# Redesigning a minibinder for a cyanobacterial HEPN protein

The target is a HEPN domain-containing protein from Cyanophyceae, possibly just one domain of it. The site combines its N-terminal helix with the end of a later helix and the loop that follows.

Target sequence: MDKAKRTLVQFWLKKSQRDLTAAQKLAQELPDIAIYHCQQAAEKALKGFLVLHDTNPGDTHNINTLVRLASTFKPELAAVLKEAGYLSQYNQTYRYPMESTEDFNPTPGELKKADKLASDVYKNVIDSLPADITGN

The starting binder, a 68-residue miniprotein: MTEEEEEITFQAASMLFMFMLKLRRLEKAGKAGLKSTKKLKKVVEEADKAVYEDNYKKALKILKDFAQ

In silico complex, binder last:
């Protein structure tokens, strides 16, 4: 039971880190996909945190909802991650095909902000978890 | 670990976690004596044993057979 929970938390964190890496690798050529991965990284990190606290993370993509739930276990996350809800829009905004004449790409500034917010969520989650789960 | 093995591991761990939360909620609500709660507890214990043996395929089968 504890082993299954630890395994599940570690899978969420691994997938979150992979999303951060994907965002970095795709930033120049596929910024629409890169910014989606920023939202995914934040979502997955917060879901891992909630699993550790025996809380059903559900299927929400709303980062504010996840931060609010996480804050019931670690109140300082509400303030530290107050802007992370900005990421929620990128679950859908740039995912769909567009006609060649339309510009649906995020700006470099938008992507830089999303990357910073996603990295901050991941870091704050990692810093809040036991070292034997995160691998120090 | 292959991608298929990772998916099996994730599914088994996720289902077991969700069943464990359900079991805890039923026990806290004073429903531990119900036949359905006792059956859920047995399934959770068997799947957890399989997980401790690193047999996530067996754990997933136990959980899926119960949930069908």
């Amino acid at each position: 039971m504890d082993k299954a929970k630890r395994t599940l938390v570690q899978f969420w964190l691994k997938k979150s880190q992979r999303d951060l890496t994907a965002a970095q690798k795709l930033a120049q050529e596929l910024p629409d996909i890169a910014i989606y991965h920023c939202q995914q990284a934040a979502e997955k990190a917060l879901k891992g945190f909630l699993v550790l606290h025996d809380t059903n993370p559900g299927d929400t993509h709303n980062i504010n909802t996840l931060v609010r739930l996480a804050s019931t276990f670690k109140p300082e996350l509400a303030a530290v991650l107050k802007e992370a809800g900005y990421l929620s829009q990128y679950n859908q905004t740039y995912r769909y095909p567009m006609e060649s004449t339309e510009d649906f790409n995020p700006t470099p500034g938008e992507l830089k902000k999303a990357d910073k917010l996603a990295s901050d969520v991941y870091k704050n989650v990692i810093d809040s978890l036991p070292a034997d789960i995160t691998g120090n | 670990m292959t991608e298929e093995e990772e998916e099996i591991t994730f599914q088994a761990a996720s289902m077991l976690f969700m069943f464990m939360l359900k079991l805890r909620r039923l026990e806290k609500a004073g429903k531990a004596g119900l036949k359905s709660t006792k059956k859920l507890k047995k399934v959770v214990e068997e799947a957890d044993k399989a997980v401790y043996e690193d047999n996530y395929k067996k754990a997933l089968k136990i959980l899926k057979d119960f949930a069908q």

The binder's first helix lies along the target's Ala4, Leu8, Phe11 and Trp12 and reaches the loop at Asp54 to Asn56. Its other two helices sit near the target's Met1, Lys3 and Thr7.

Every structure here, and every gain, loss or tie, is computed rather than measured. Mutations are always in the binder, and each variant is built on and compared with the best design so far, the template.

## 1. Leu16Pro and Val51Pro

Leu16 rests on the target's Ala4, and the binder's Val51 on target Lys3 and Ala4. Would prolines here make it bind less well?

Prediction: Yes, far less well. The variant has no reliable pose. Proline lacks the backbone NH that a helix needs, so these two probably disrupt the first and second helices.

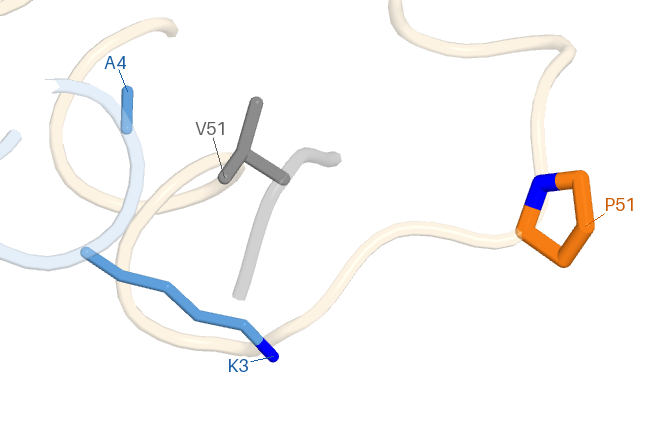
Val51Pro laid onto the template's pose near Lys3 and Ala4, with the old side chain gray, the new one orange and target residues blue. Dashes in these pictures mark polar contacts in a single prediction; a bond that most other predictions lack is treated as absent in the text.

## 2. Met20Ile and Leu21His

Met20 touches the target's Met1, and Leu21 the target's Asp54 and Asn56. What would you expect from this pair?

Prediction: Expect much weaker binding. Ile20 keeps Met1, but His21 holds only Asn56. A polar ring may fit the loop poorly, or branched isoleucine may strain the helix.

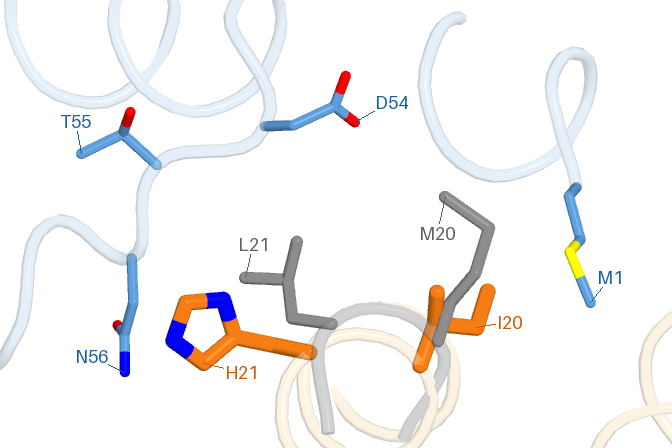
Met20Ile and Leu21His beside target Met1, Asp54 and Asn56.

## 3. Phe17Trp and Tyr52Glu

Phe17 sits among the target's Lys5, Leu8, Val51, Asp54 and Thr55, while Tyr52 grazes target Lys3. Is this pair likely to strengthen binding?

Prediction: Yes, likely, and it becomes the template. Trp17 keeps those neighbors, adds target Asn56 and hydrogen-bonds to target Asp54. Glu52 leans on Lys3, while Leu21 loses Asn56. The larger ring plausibly fills the pocket better, though either mutation could contribute.

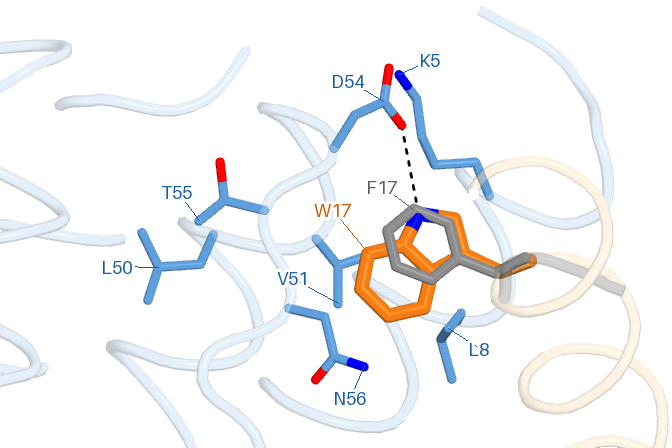
Phe17Trp among target Lys5, Leu8, Val51 and Asp54 to Asn56.

## 4. Leu21Met

Leu21 now lies against the target's Asp54. Does methionine help, hurt or do neither?

Prediction: It hurts. Met21 keeps that contact, but Trp17 loses its hydrogen bond to the same aspartate. A more flexible side chain may brace this edge less well.

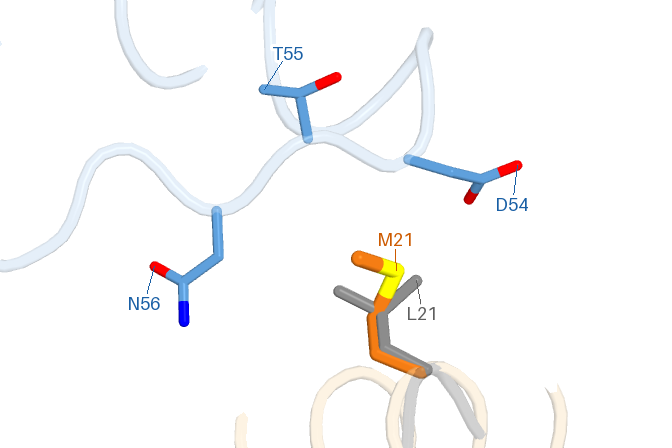
Leu21Met beside target Asp54, Thr55 and Asn56.

## 5. Asp54Tyr and Tyr56Ser

The binder's own Asp54 forms a salt bridge with target Lys3, and Tyr56 touches and hydrogen-bonds to target Thr7. Would this variant bind less well?

Prediction: Yes, less well. Tyr54 meets Lys3 with a hydrogen bond but no charge, and Ser56 makes no lasting target contact. Either loss could be responsible.

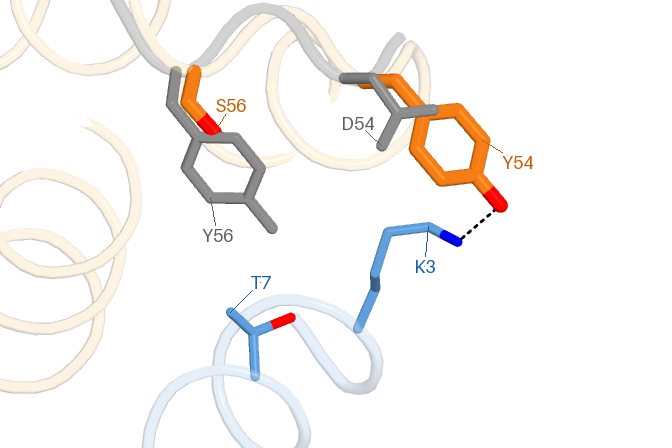
Asp54Tyr and Tyr56Ser near target Lys3 and Thr7.

## 6. Leu16Val and Met18Leu

Leu16 covers the target's Ala4, and Met18 just brushes target Asn56. What should these swaps do?

Prediction: Expect roughly unchanged binding, so the template stays. Both contacts persist, Ala13 picks up target Thr7, and Trp17 gains a hydrogen bond to the target's Val51 backbone. A smaller hydrophobe seems enough for Ala4.

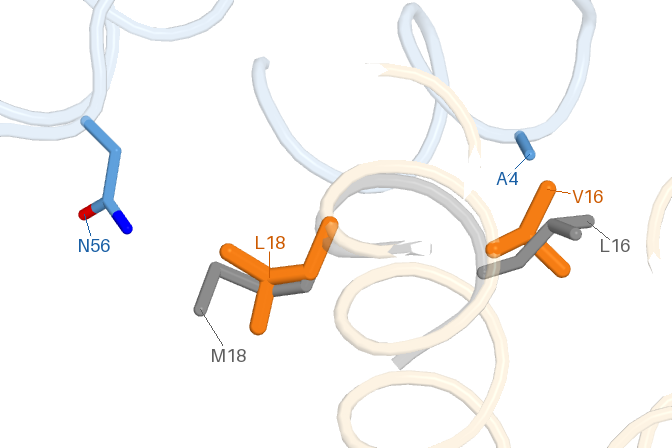
Leu16Val and Met18Leu near target Ala4 and Asn56.

## 7. Met18Glu and Glu52Tyr

Met18 skims the target's Asn56, and Glu52 rests against target Lys3. Is this pair likely to strengthen binding?

Prediction: No, probably neutral. Glu18 stays marginal, and Tyr52 makes a backbone hydrogen bond with Lys3. Restoring tyrosine at no apparent cost suggests that Trp17 drove the gain in variant 3.

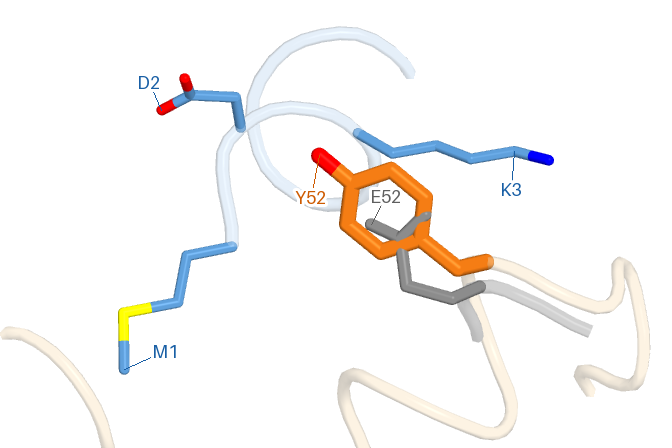
Glu52Tyr beside target Met1, Asp2 and Lys3.

## 8. Ser14Lys and Leu21Arg

Ser14 touches the target's Leu8, and Leu21 the target's Asp54. Do two positive charges help, hurt or do neither?

Prediction: They hurt. Lys14 keeps Leu8. Arg21 hydrogen-bonds to the backbone of target Asp54 without forming a salt bridge, and Trp17 trades its bond to that residue for one to the target's Val51 backbone. Given variant 4, losing Leu21 is the likelier cause.

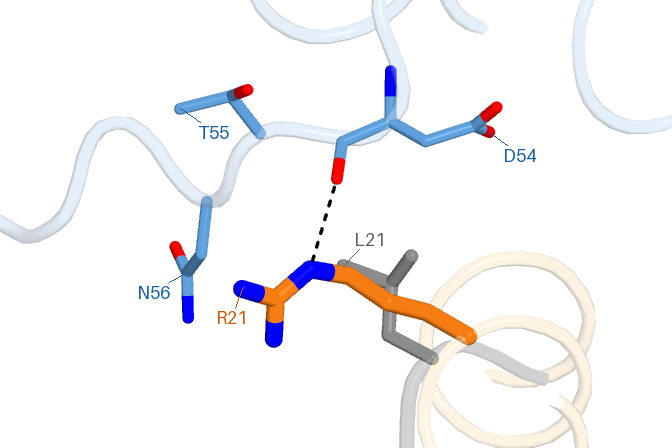
Leu21Arg beside target Asp54, Thr55 and Asn56.

## 9. Trp17Tyr

Trp17 spans the target's Lys5, Leu8, Val51 and Asp54 to Asn56, with a hydrogen bond to the aspartate. Would tyrosine bind less well?

Prediction: Yes, far less well. Tyr17 hydrogen-bonds to the backbone of target Val51 and Thr55, but no longer nestles against the loop, and Ala13 loses target Leu8. The new bonds apparently cannot repay the lost surface and the cost of burying a hydroxyl.

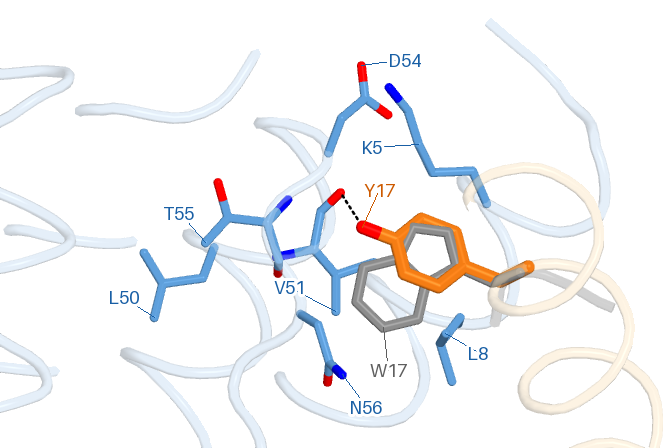
Trp17Tyr among target Lys5, Leu8, Val51 and Asp54 to Asn56.

## 10. Met20Trp

In this template, Met20 touches the target's Asp2. What would you expect from tryptophan?

Prediction: Expect stronger binding, probably, making this the new template. Trp20 bridges target Met1 and Asp54, and Leu16 and Trp17 now reach Met1 too. Trp17 gives up target Lys5 and its hydrogen bond to target Asp54, so burying Met1 seems to be worth more than those contacts.

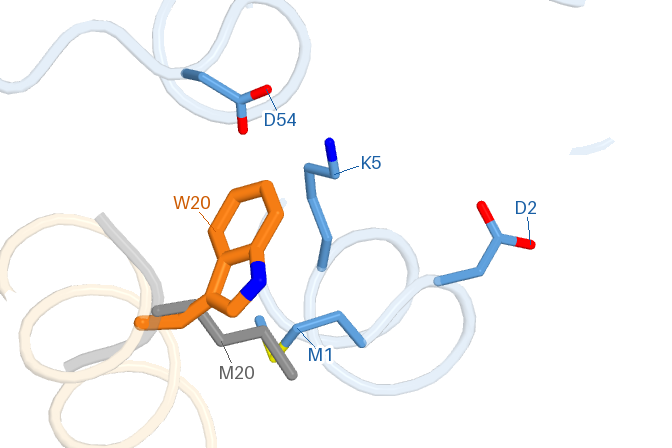
Met20Trp near target Met1, Asp2, Lys5 and Asp54.

## 11. Phe10Leu

Phe10 lies across the target's Leu8, Phe11 and Trp12. Is leucine likely to strengthen binding?

Prediction: No, it probably weakens it. Leu10 reaches only Phe11. This aromatic patch seems to need a broad, flat partner.

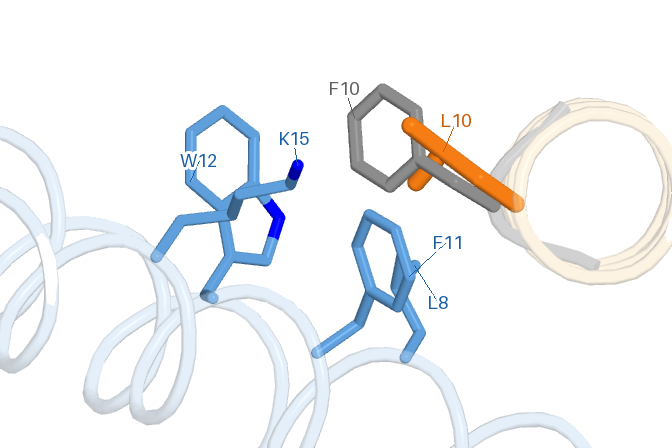
Phe10Leu against target Leu8, Phe11 and Trp12.

## 12. Ala13Ser

Ala13 sits against the target's Leu8. How would you rate serine: helpful, harmful or neutral?

Prediction: Neutral. Ser13 keeps the contact, and is probably small enough to fit the same space.

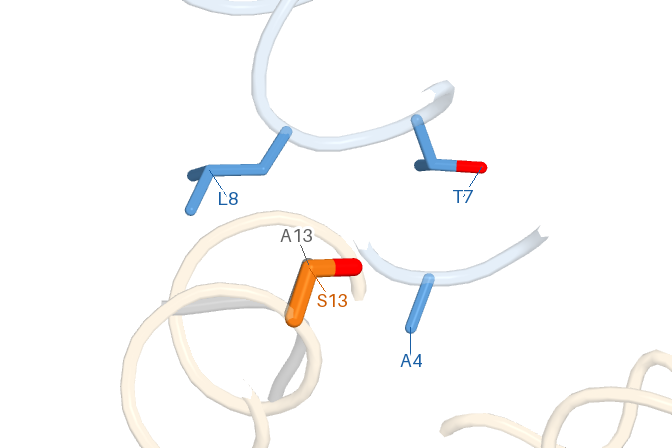
Ala13Ser beside target Ala4, Thr7 and Leu8.

## 13. Glu6Gln

Glu6 touches the target's Phe11 and forms a salt bridge with target Lys14. Would glutamine bind less well?

Prediction: No, about as well. Gln6 loses the bridge but keeps Phe11. A charge pair at the rim may be worth little when water competes for both partners.

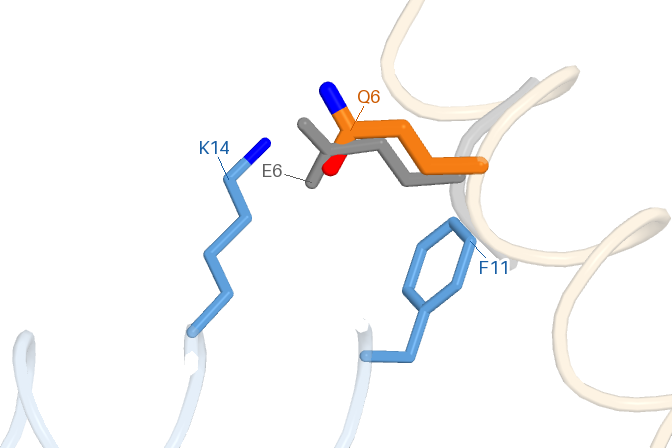
Glu6Gln near target Phe11 and Lys14.

## 14. Val51Ala and Glu52Lys

The binder's Val51 covers target Lys3 and Ala4, and Glu52 also touches Lys3. What would you expect here?

Prediction: Expect little change in binding. Ala51 only grazes its neighbors, and Lys52 makes a backbone hydrogen bond with Lys3. Leu16 loses Ala4, while Trp17 regains target Lys5. Position 52 seems fairly indifferent to charge.

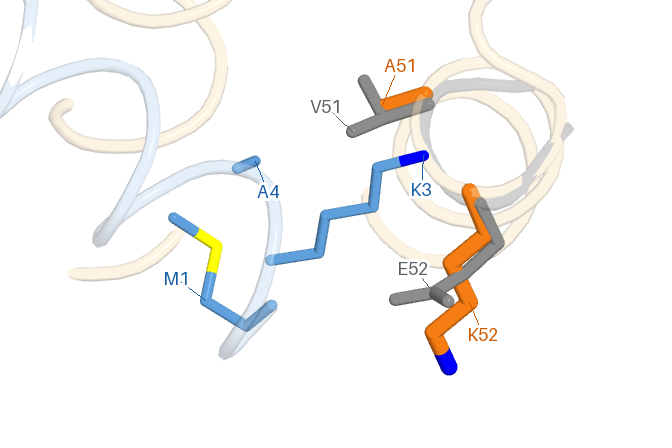
Val51Ala and Glu52Lys near target Met1, Lys3 and Ala4.

## 15. Phe10Thr and Leu16Phe

Phe10 covers the target's Leu8, Phe11 and Trp12, and Leu16 meets target Met1 and Ala4. Is this pair likely to strengthen binding?

Prediction: No, it probably weakens it greatly. No dependable pose emerges. Threonine likely leaves the aromatic patch bare, and Phe16 may also crowd Ala4.

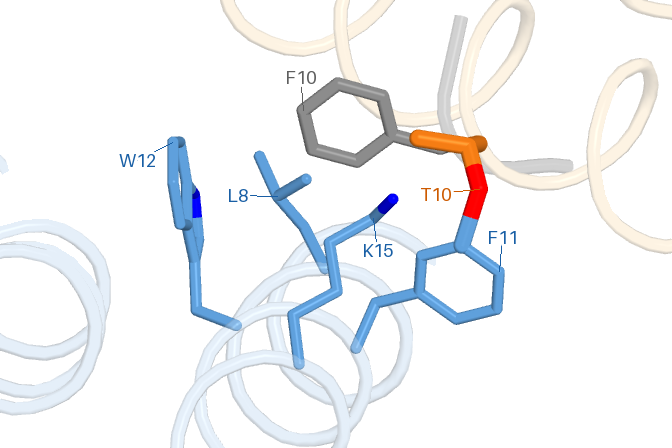
Phe10Thr beside target Leu8, Phe11 and Trp12.

## 16. Leu16Asn and Arg24Leu

Leu16 touches the target's Met1 and Ala4, and Arg24 forms a salt bridge with target Asp54. Does this pair help, hurt or do neither?

Prediction: It hurts badly. Asn16 hardly reaches either neighbor, and Leu24 has no stable target contact. The cost probably reflects weaker nonpolar packing, the lost charge pair, or both.

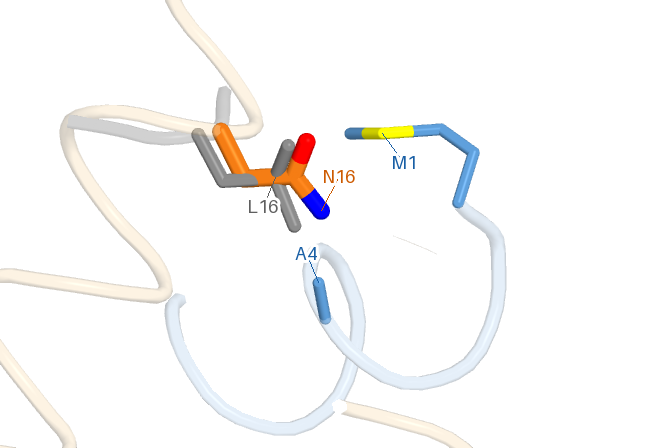
Leu16Asn near target Met1 and Ala4.

## 17. Val51Arg and Asp54Glu

The binder's Val51 lies on target Lys3 and Ala4, and its Asp54 pairs with that lysine. Would this variant bind less well?

Prediction: Yes, by a wide margin. Arg51 keeps only Ala4, and Glu54 makes no lasting contact. Leu16 loses Ala4, Trp17 loses target Met1, and Asp48 loses its hydrogen bond to the Met1 backbone. A bulky cation beside Lys3 may unsettle this whole corner, and a new salt bridge from Glu7 to target Lys15 does not compensate.

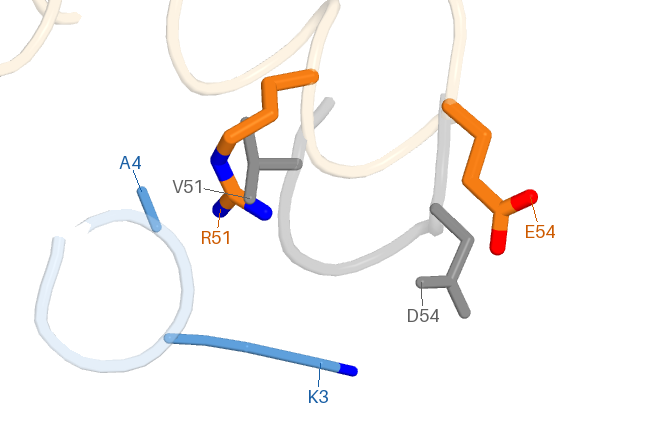
Val51Arg and Asp54Glu near target Lys3 and Ala4.

## 18. Leu16Asn and Arg24Gln

Again, Leu16 starts against the target's Met1 and Ala4, with Arg24 paired to target Asp54. What would you expect with glutamine at 24?

Prediction: Expect weaker binding, likely. Gln24 does not hold the target, though Asn16 keeps both neighbors and Trp17 regains its hydrogen bond to target Asp54. The drop is milder than in variant 16, perhaps because a polar residue suits position 24 better than leucine.

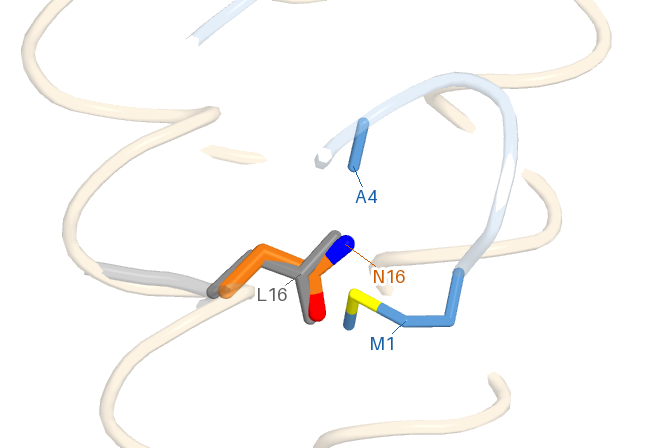
Leu16Asn beside target Met1 and Ala4.

## 19. Ser14Lys and Met18Glu

Ser14 now only brushes the target's Leu8, as Met18 does target Asn56. Is this pair likely to strengthen binding?

Prediction: Yes, likely, and it becomes the template. The binder's Lys14 lies along target Leu8 and Trp12, while Glu18 stays marginal. Glu7 gains a salt bridge with target Lys15, and Arg24 settles against target Asp54. Lysine's long hydrocarbon stem may extend the nonpolar contact, and it could pair with Glu18 one turn away to steady the helix. Neither mutation is tested alone.

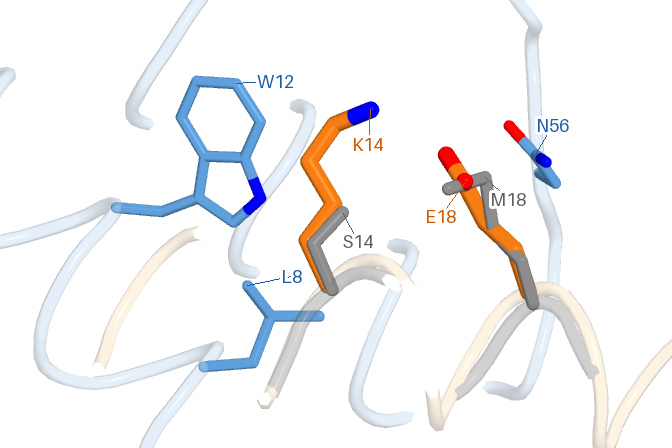
Ser14Lys and Met18Glu near target Leu8, Trp12 and Asn56.

## What this target wants

The best design is variant 19, which carries Ser14Lys, Phe17Trp, Met18Glu, Met20Trp and Tyr52Glu. It is predicted to bind far better than the start, with a confidently modelled interface.

Final sequence: MTEEEEEITFQAAKMLWEFWLKLRRLEKAGKAGLKSTKKLKKVVEEADKAVEEDNYKKALKILKDFAQ

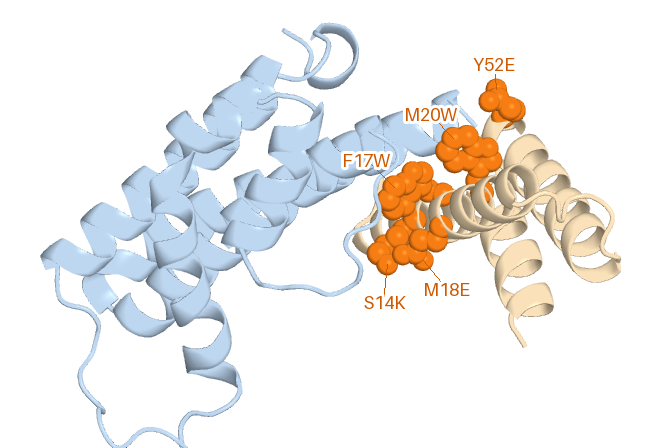
The final complex, with the target pale blue, the binder pale orange and side chains that differ from the start as orange spheres.

The predictions favor large aromatics along the binder's first helix. Phe10 covers the target's Leu8, Phe11 and Trp12. Trp17 fills the space between the target's helices and loop, and Trp20 reaches from target Met1 to Asp54. Around them, the models prefer leucine at 21, a modest hydrophobe at 16, and Lys14 together with Glu18.

They also favor keeping the binder's polar contacts from Arg24 to target Asp54, Asp54 to target Lys3 and Tyr56 to target Thr7, although each is changed only alongside another mutation. Binder positions 6, 13, 18 and 52 look tolerant of the swaps tried, and 51 accepts alanine as well as valine.

The predictions argue against smaller side chains at 10, tyrosine at 17 and replacing Leu21. Prolines in the helices, asparagine at 16 and arginine at 51 appear only in pairs predicted to lose binding. Overall, covering the target's nonpolar surface seems to count for more than adding hydrogen bonds.